User: What surface of the Pseudomonas type III secretion effector protein does this 64-residue minibinder cover?

Target: MAVLLTAEQMRHTKASNAFQIQNPEQVTNKFTITEESKASDTLKLRKQESIDELKDFLKDYDMTSITTNELKKVGRRLYENDVIDGEAFHMFISGLGAFDANGQQSETDVKYNAIALFNEKLEDYLSFLDSRPDVKRSQGIPEYVQGMFAANHAINALAFFVNSSRSDLSIEERA

Starting binder: MTKEEIKEAILRYQKNFEEDANEFFDDPDKFPPYKVPASAVIPILKRNLGIDVDELLEVVKELD

Co-folded model of the target and the binder:
């Protein structure tokens, strides 16, 4: 390895400090989507032209190396097109625990693996709720959890289309 | 941290999170302003400020 600061190494170093991602190299999980029909259904894409437009929008993004500011733009696109509701939208815009001592978002231009982050934050929260049933039953918590699930489904569907654009294996073979 | 300091931290994180979220809601008729429950910020406050979960939950219950 001749380069000390690969994109992967930079991602691991900064993400571990700011976002506390335990497995920053993990790009698959229980939400991983490998079939276009499932990705299309998840993102409410009914026409090939809508898929093509999304893939064009996603050309500059990588869900495994993305900043909070970039995720906000992606989330806004999905929200404006009614792909996600406000419950899922919060995952895209929140910075997921990268806040300064005053509660303002921090590290908003640091790249991280959002596939890993979204999954780990959901799993951490579910473990917390399992240890505290009184919190789990509180008003608003089921909806918040539903949003975290929906966001994980959405970001993995986006990752499917990002990956297929780069490889051209799944989309062009369908013609 | 005192209970009052914990209460203020919860309310500050909740407010700031909600402001960031609601900045992106362009159609209030489609979705009412997003409200973050106080319980949802507990893991963030534990991580960022080191506040004990039992102290956080005690204060969260008092905020209702």
């Amino acid at each position: 390895m001749a380069v000390l600061l690969t994109a992967e190494q930079m991602r691991h170093t900064k993400a571990s400090n700011a976002f506390q991602i335990q497995n920053p190299e993990q790009v698959t999980n229980k939400f991983t989507i490998t079939e276009e029909s499932k990705a299309s259904d998840t993102l409410k894409l009914r026409k090939q032209e809508s898929i093509d437009e999304l893939k064009d929008f996603l050309k500059d993004y990588d869900m495994t190396s993305i900043t909070t500011n970039e995720l906000k733009k992606v989330g806004r696109r999905l929200y404006e097109n009614d792909v996600i509701d406000g419950e899922a939208f919060h995952m895209f815009i929140s910075g997921l625990g990268a806040f300064d001592a005053n509660g303002q978002q921090s590290e908003t231009d640091v790249k991280y693996n959002a596939i890993a982050l979204f999954n780990e934050k959901l799993e951490d929260y579910l473990s917390f709720l399992d240890s505290r049933p009184d919190v789990k039953r509180s008003q608003g918590i089921p909806e918040y959890v539903q949003g975290m699930f929906a966001a994980n489904h959405a970001i993995n569907a986006l990752a499917f289309f990002v990956n297929s654009s780069r490889s051209d294996l799944s989309i062009e073979e369908r013609a | 941290m005192t209970k009052e300091e914990i209460k203020e931290a919860i309310l500050r994180y909740q407010k700031n999170f909600e402001e960031d979220a609601n900045e992106f809601f362009d159609d209030p008729d489609k979705f009412p302003p997003y409200k973050v429950p106080a319980s949802a910020v507990i893991p963030i406050l534990k991580r960022n400020l080191g506040i004990d979960v039992d102290e956080l939950l005690e204060v969260v219950k008092e905020l209702d």

Advisor: The site spans several target helices and nearby loops, mixing aromatic and charged side chains, although the starting binder has no reliable placement there. Every structure and binding effect here is a computer prediction, not a measurement. Each step is compared with the baseline, the best design so far.

User: What does p.Phe24Tyr/p.Phe25Tyr do? These binder residues, in helix 1 and the following loop, have no dependable contacts yet.

Advisor: The predicted effect is neutral, so the baseline stays. With two added hydroxyls, the placement remains uncertain.

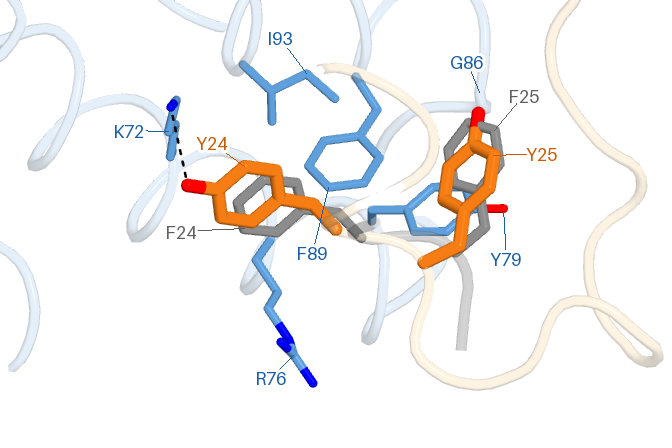
Mutations p.Phe24Tyr/p.Phe25Tyr, with old side chains gray and new ones orange, near target Lys72, Arg76, Tyr79 and Phe89 in blue. These views use one predicted model apiece and draw its polar contacts as dashes; some don't hold up in repeat predictions, and the text doesn't count them.

User: And p.Arg12Tyr/p.Asp26Gln, in the same helix and loop, also without known partners?

Advisor: The predicted effect is negative. Two charges disappear, but with neither design reliably placed, contacts cannot explain the result.

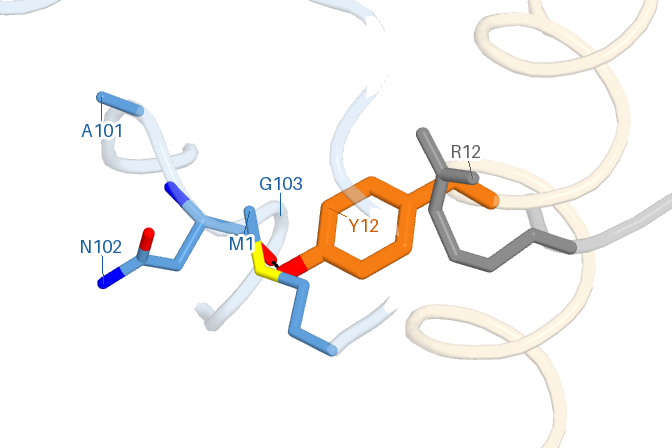
Mutation p.Arg12Tyr near target Ala101, Asn102 and Gly103.

User: What about p.Tyr13Phe/p.Phe24Tyr, both in the still unplaced helix 1?

Advisor: The predicted effect is positive, and both mutations enter the baseline. The binder now settles, with its Phe13 against target Phe99 and Gly103. Its Tyr24 lies on target Lys72 and Arg76, making a backbone hydrogen bond to the latter. The rings may anchor the helix at two points, though neither earns separate credit.

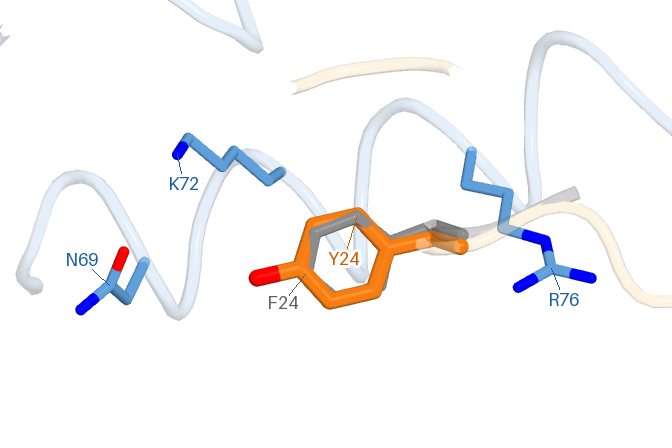
Mutation p.Phe24Tyr near target Lys72 and Arg76, with the old binder laid onto the new pose.

User: How does p.Tyr34Leu/p.Asp54Trp fare? Binder loop residue Tyr34 touches target Gly86, Phe89 and Ile93, hydrogen bonding to the glycine's backbone. Binder Asp54, in helix 3, forms a salt bridge with target Arg132, near like-charged Asp134.

Advisor: Its predicted effect is negative, and the placement becomes unreliable. Losing both an aromatic contact and a charge pair may be too much.

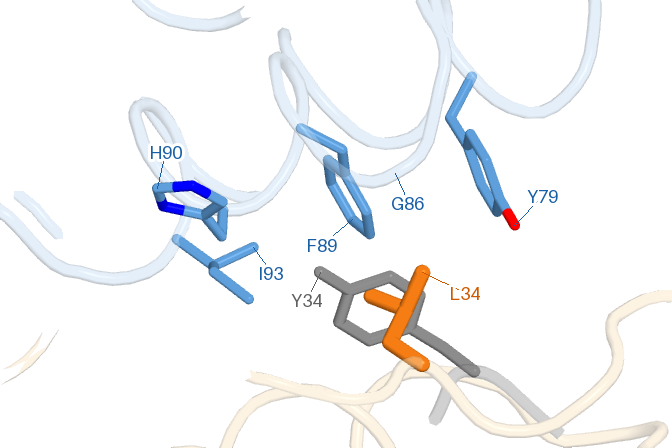
Mutation p.Tyr34Leu near target Gly86, Phe89 and Ile93.

User: What of p.Asn48Val/p.Leu57Val? In binder helix 2, Asn48 grazes target Phe99, while in binder helix 3, Leu57 rests on target Val135 and Ser138.

Advisor: This step has a positive predicted effect and is carried forward. Binder Val48 brushes target Phe99, Asp100 and Ala101, and binder Val57 meets target Arg132 and Val135. Elsewhere, contacts form with target Tyr125 and Tyr144, so the compact nonpolar pair may help the whole binder settle.

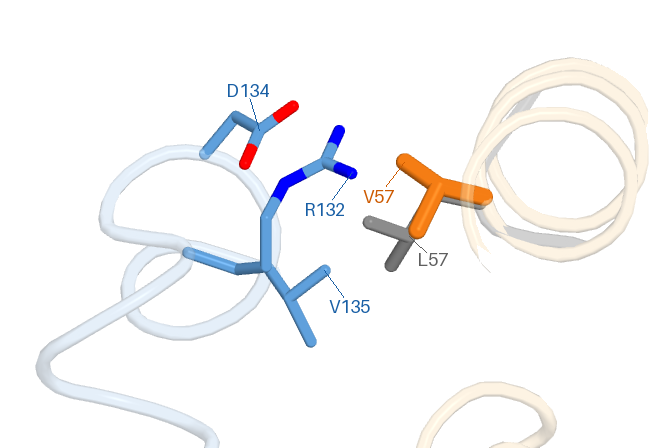
Mutation p.Leu57Val near target Arg132 and Val135, with the old binder laid onto the new pose.

User: And p.Phe25Met/p.Leu49Phe? Binder Phe25 lies against target Tyr79 and Phe89, and Leu49, in binder helix 2, against target Ala101.

Advisor: The predicted effect is neutral, and neither is kept. Both retain their partners, and the methionine adds target Gly86 and His90. These sites appear to tolerate other hydrophobic shapes.

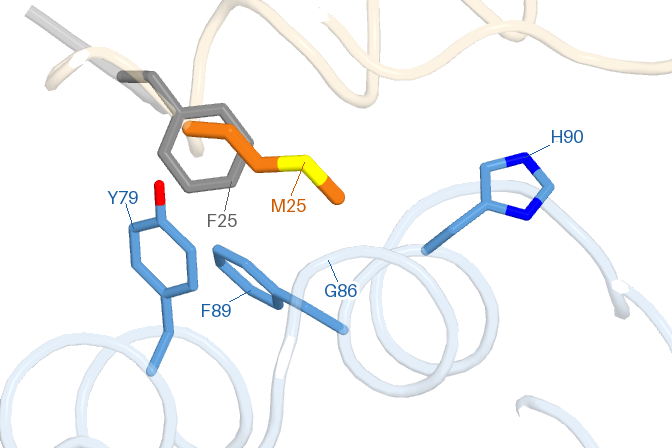
Mutation p.Phe25Met near target Tyr79, Phe89 and His90, with the old binder laid onto the new pose.

User: Binder loop residue Pro37 sits on target Gly140, Ile141 and Tyr144. What does p.Pro37Ala do?

Advisor: It is predicted to be neutral, so proline stays. Alanine only skims target Gln139 and Ile141, suggesting that this packing contributes little.

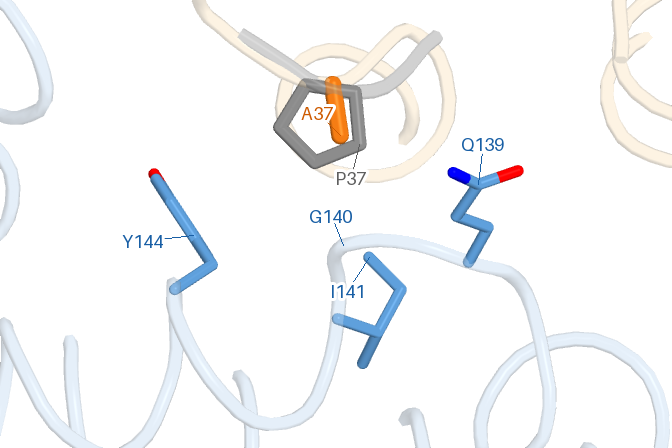
Mutation p.Pro37Ala near target Gly140, Ile141 and Tyr144.

User: What about p.Asp54His, at the salt bridge to target Arg132?

Advisor: Here the predicted effect is negative. Histidine hydrogen bonds to that arginine but, being mostly uncharged, probably cannot replace the carboxylate's attraction.

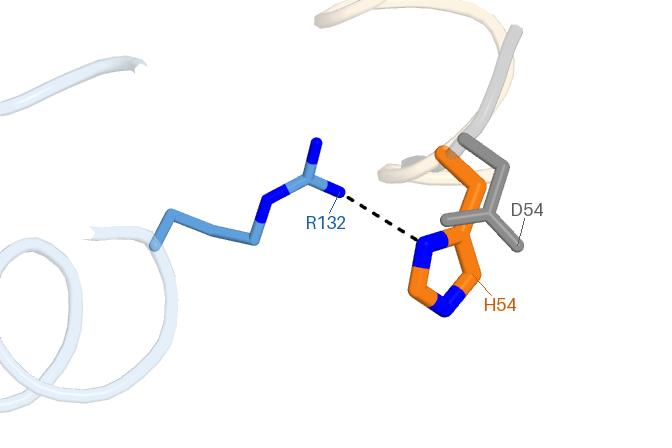
Mutation p.Asp54His beside target Arg132.

User: And p.Tyr34Asp/p.Ala40Gln? Binder Tyr34 now leans on target His90, and Ala40, in binder helix 2, on target Tyr144.

Advisor: The pair has a negative predicted effect. Glutamine still reaches target Tyr144, but aspartate finds no lasting partner. The missing ring may matter, as in the earlier leucine replacement, though neither step isolates it.

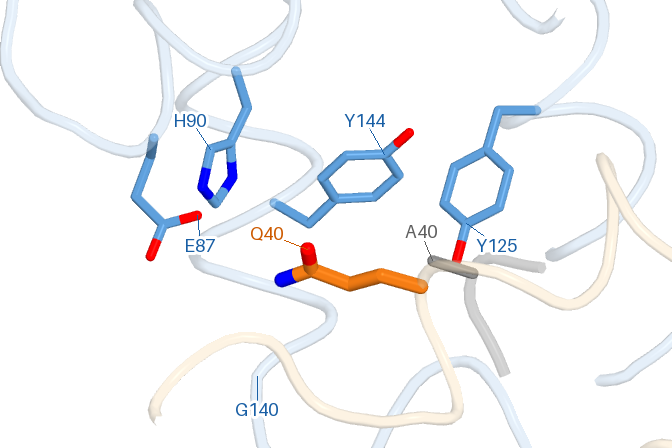
Mutation p.Ala40Gln near target His90, Tyr125 and Tyr144.

User: In binder helix 2, Ser39 touches target Ile141 and makes a backbone hydrogen bond to target Tyr125. What does p.Ser39Thr do?

Advisor: The prediction is neutral, leaving the baseline unchanged. Threonine keeps both contacts and reaches target Val135, but one extra methyl apparently adds little.

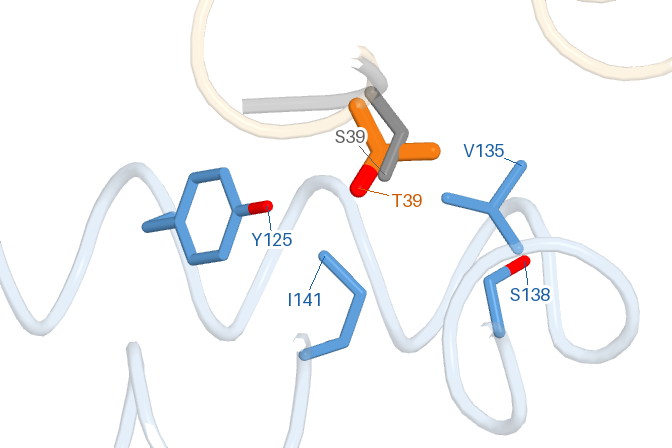
Mutation p.Ser39Thr near target Tyr125, Val135 and Ile141.

User: How about p.Arg12Tyr/p.Tyr24Ala? Binder Arg12 hydrogen bonds to the backbone of target Ala101 and Asn102, and binder Tyr24 lies on target Lys72 and Arg76.

Advisor: The predicted effect is negative, and no dependable placement remains. Alanine probably cannot cover those long target side chains as a ring does, but losing the arginine could also contribute.

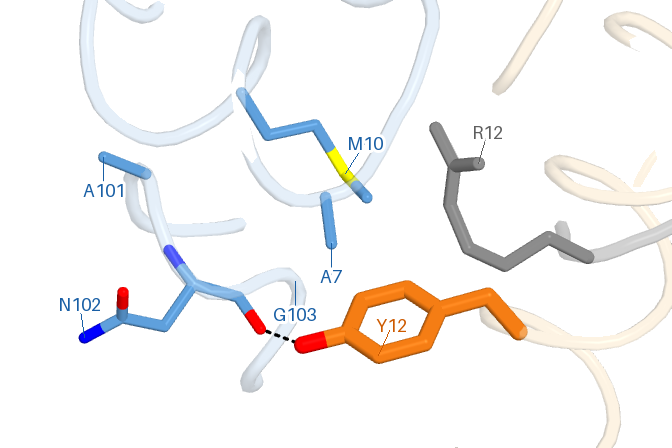
Mutation p.Arg12Tyr near target Ala101, Asn102 and Gly103.

User: And p.Ile42Val/p.Arg47Met in binder helix 2? The isoleucine contacts target Phe128. The arginine hydrogen bonds to the backbone of target Gly97, near like-charged Lys121.

Advisor: Their predicted effect is negative. Valine hardly reaches target Phe128, and methionine touches target Gly97 without the hydrogen bond. These losses may outweigh any relief from charge repulsion.

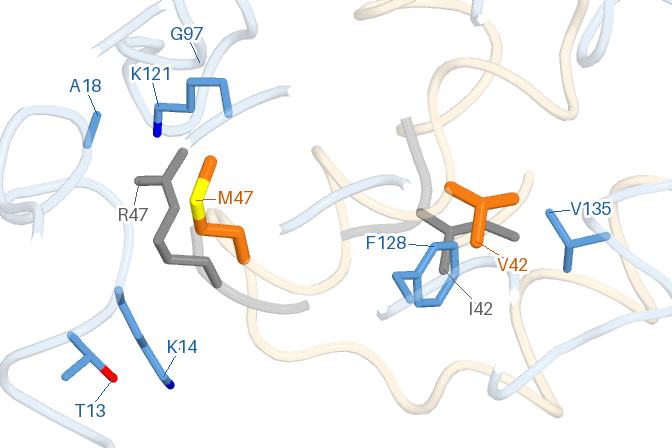
Mutations p.Ile42Val/p.Arg47Met near target Gly97, Lys121 and Phe128.

User: What does p.Asn16Asp/p.Ala40Arg do? In binder helix 1, Asn16 hydrogen bonds to target Gln104 and the backbone of Asn102 and Gly103. Binder Ala40 touches target Tyr144.

Advisor: A negative effect is predicted. Arginine gains a hydrogen bond to target His90, but aspartate only grazes the loop, probably because it cannot donate hydrogen bonds as asparagine does. Either mutation could be responsible.

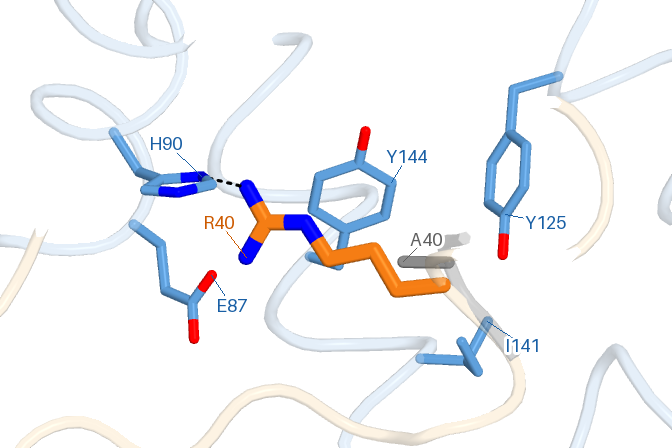
Mutation p.Ala40Arg near target His90 and Tyr144.

User: And p.Arg12Phe/p.Pro32Glu? Binder Arg12 has those backbone bonds to target Ala101 and Asn102, while binder loop residue Pro32 brushes target Tyr79.

Advisor: The predicted effect is negative, and the placement turns uncertain. Phenylalanine's ring cannot make those bonds, and removing proline may loosen the binder's loop.

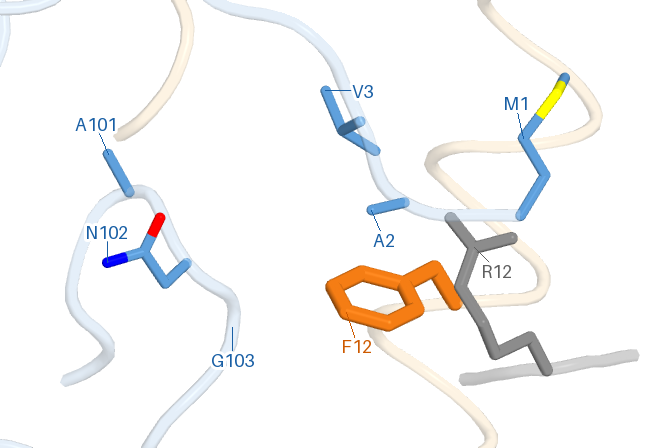
Mutation p.Arg12Phe near target Ala101, Asn102 and Gly103.

User: What about p.Phe13Tyr/p.Phe31Gly? Binder Phe13 contacts target Phe99 and Gly103, and binder loop residue Phe31 contacts target Tyr79 and Glu80.

Advisor: This step is predicted to be neutral and is not kept. Tyrosine preserves the packing and adds a hydrogen bond to the backbone of target Asp100, while glycine loses touch with the target. The changes may cancel, or both may be minor.

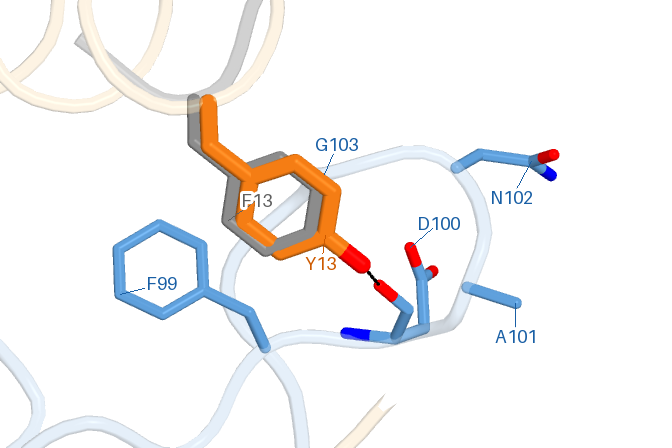
Mutation p.Phe13Tyr near target Phe99, Asp100 and Gly103.

User: And p.Asn16Phe/p.Asp20Glu in binder helix 1? The asparagine bonds to target Asn102, Gly103 and Gln104, and the aspartate touches target Gln105.

Advisor: The predicted effect is neutral, so the baseline holds. Phenylalanine lies against target Phe99 and Gln105, while glutamate forms a salt bridge with target Lys72 and touches Ile93. These contacts may offset the lost hydrogen bonds.

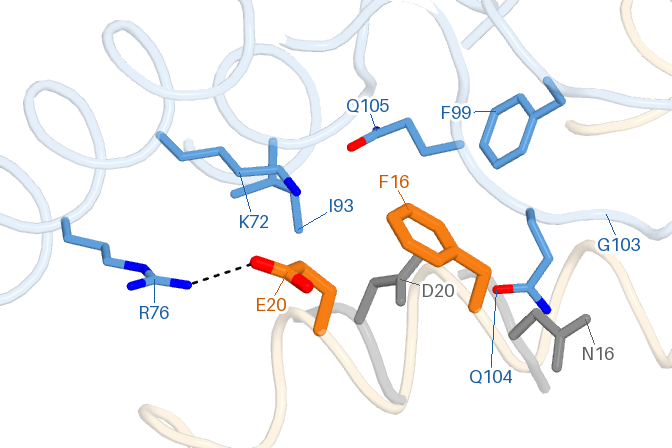
Mutations p.Asn16Phe/p.Asp20Glu near target Lys72, Ile93, Phe99 and Gln105.

User: How does p.Arg12Lys/p.Ser39Leu fare? The arginine bonds to target Ala101 and Asn102, and the serine contacts target Tyr125 and Ile141.

Advisor: The predicted effect is strongly positive, and both join the baseline. Lysine rests on target Asn102 without the old hydrogen bonds. Leucine keeps the backbone bond to target Tyr125 and lies against Val135 and Ile141. Threonine has the same partners, so leucine may fill this hydrophobic patch better, though its share cannot be separated from lysine's.

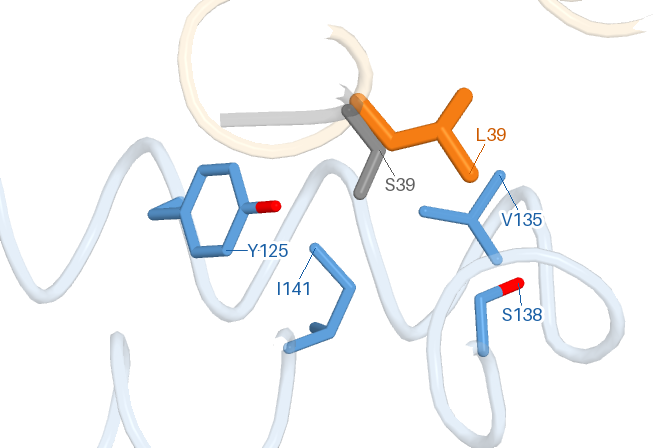
Mutation p.Ser39Leu near target Tyr125, Val135 and Ile141.

User: Val41, in binder helix 2, has no consistent target contact. What does p.Val41Leu do?

Advisor: Its predicted effect is positive, and it is kept. Leucine only skims target Tyr144, too little to explain the gain. The backbone bond to target Tyr125 moves from binder Leu39 to Ala40, suggesting that the helix sits differently.

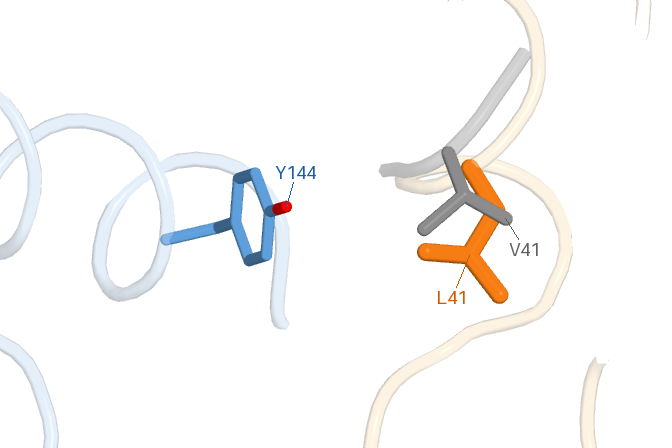
Mutation p.Val41Leu beside target Tyr144.

User: Binder Leu39 now rests on target Val135. What about p.Leu39Trp?

Advisor: The predicted effect is strongly negative, so leucine stays. Tryptophan touches target Val135, Ser138 and Ile141 and makes the backbone bond to Tyr125. However, binder helix 1 loses contacts with target Ile93, Phe99 and Gly103, so the bulky ring may displace the binder despite its local gains.

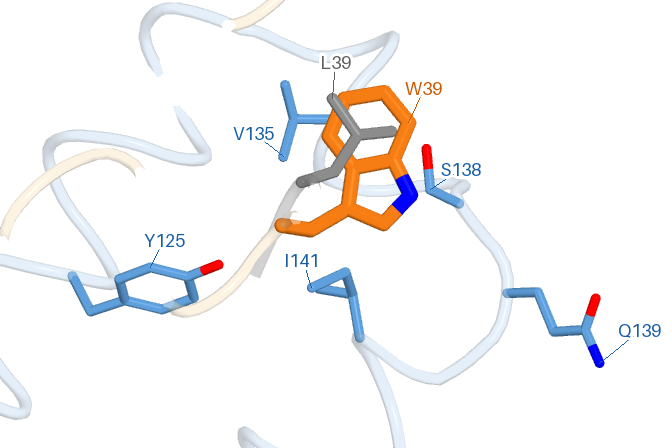
Mutation p.Leu39Trp near target Tyr125, Val135, Ser138 and Ile141.

User: Which design comes out best overall?

Advisor: The one carrying p.Arg12Lys/p.Tyr13Phe/p.Phe24Tyr/p.Ser39Leu/p.Val41Leu/p.Asn48Val/p.Leu57Val. Relative to the start, the predicted effect is strongly positive, and the interface is modelled with confidence.

Final binder: MTKEEIKEAILKFQKNFEEDANEYFDDPDKFPPYKVPALALIPILKRVLGIDVDELVEVVKELD

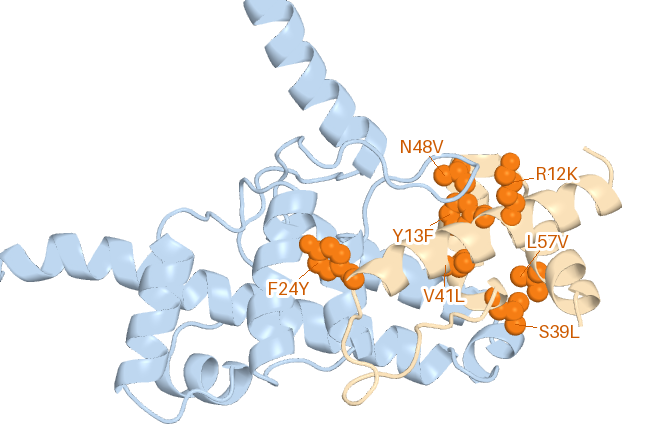
The final complex, with the target pale blue, the binder pale orange and side chains that differ from the start as orange spheres.

User: What does this target want from a binder?

Advisor: The predictions favor broad hydrophobic contact supported by charge pairs. Aromatic rings suit binder position 13, against the target's Phe99 loop, and binder position 24, across target Lys72, Arg76, Phe89 and Ile93. In the binder's loop, position 25 accepts phenylalanine or methionine, and Tyr34 appears worth keeping beside target His90.

Around target Tyr125, Phe128, Val135 and Tyr144, the favored binder has Leu39, Ala40, Leu41, Ile42 and Val57, all aliphatic and of small or moderate size. An acidic side chain at binder position 54 suits target Arg132. Near the target's Phe99 loop, binder Lys12 and Val48 are favored and Arg47 is retained, though the evidence comes only from paired mutations.

The predictions argue most directly against tryptophan at binder position 39 and histidine at 54. With less certainty, they disfavor aromatic rings at 12, long polar side chains at 40, and removing the rings at 24 or 34. Extra contacts at one position can come at the cost of others, so the fit of the whole interface matters most.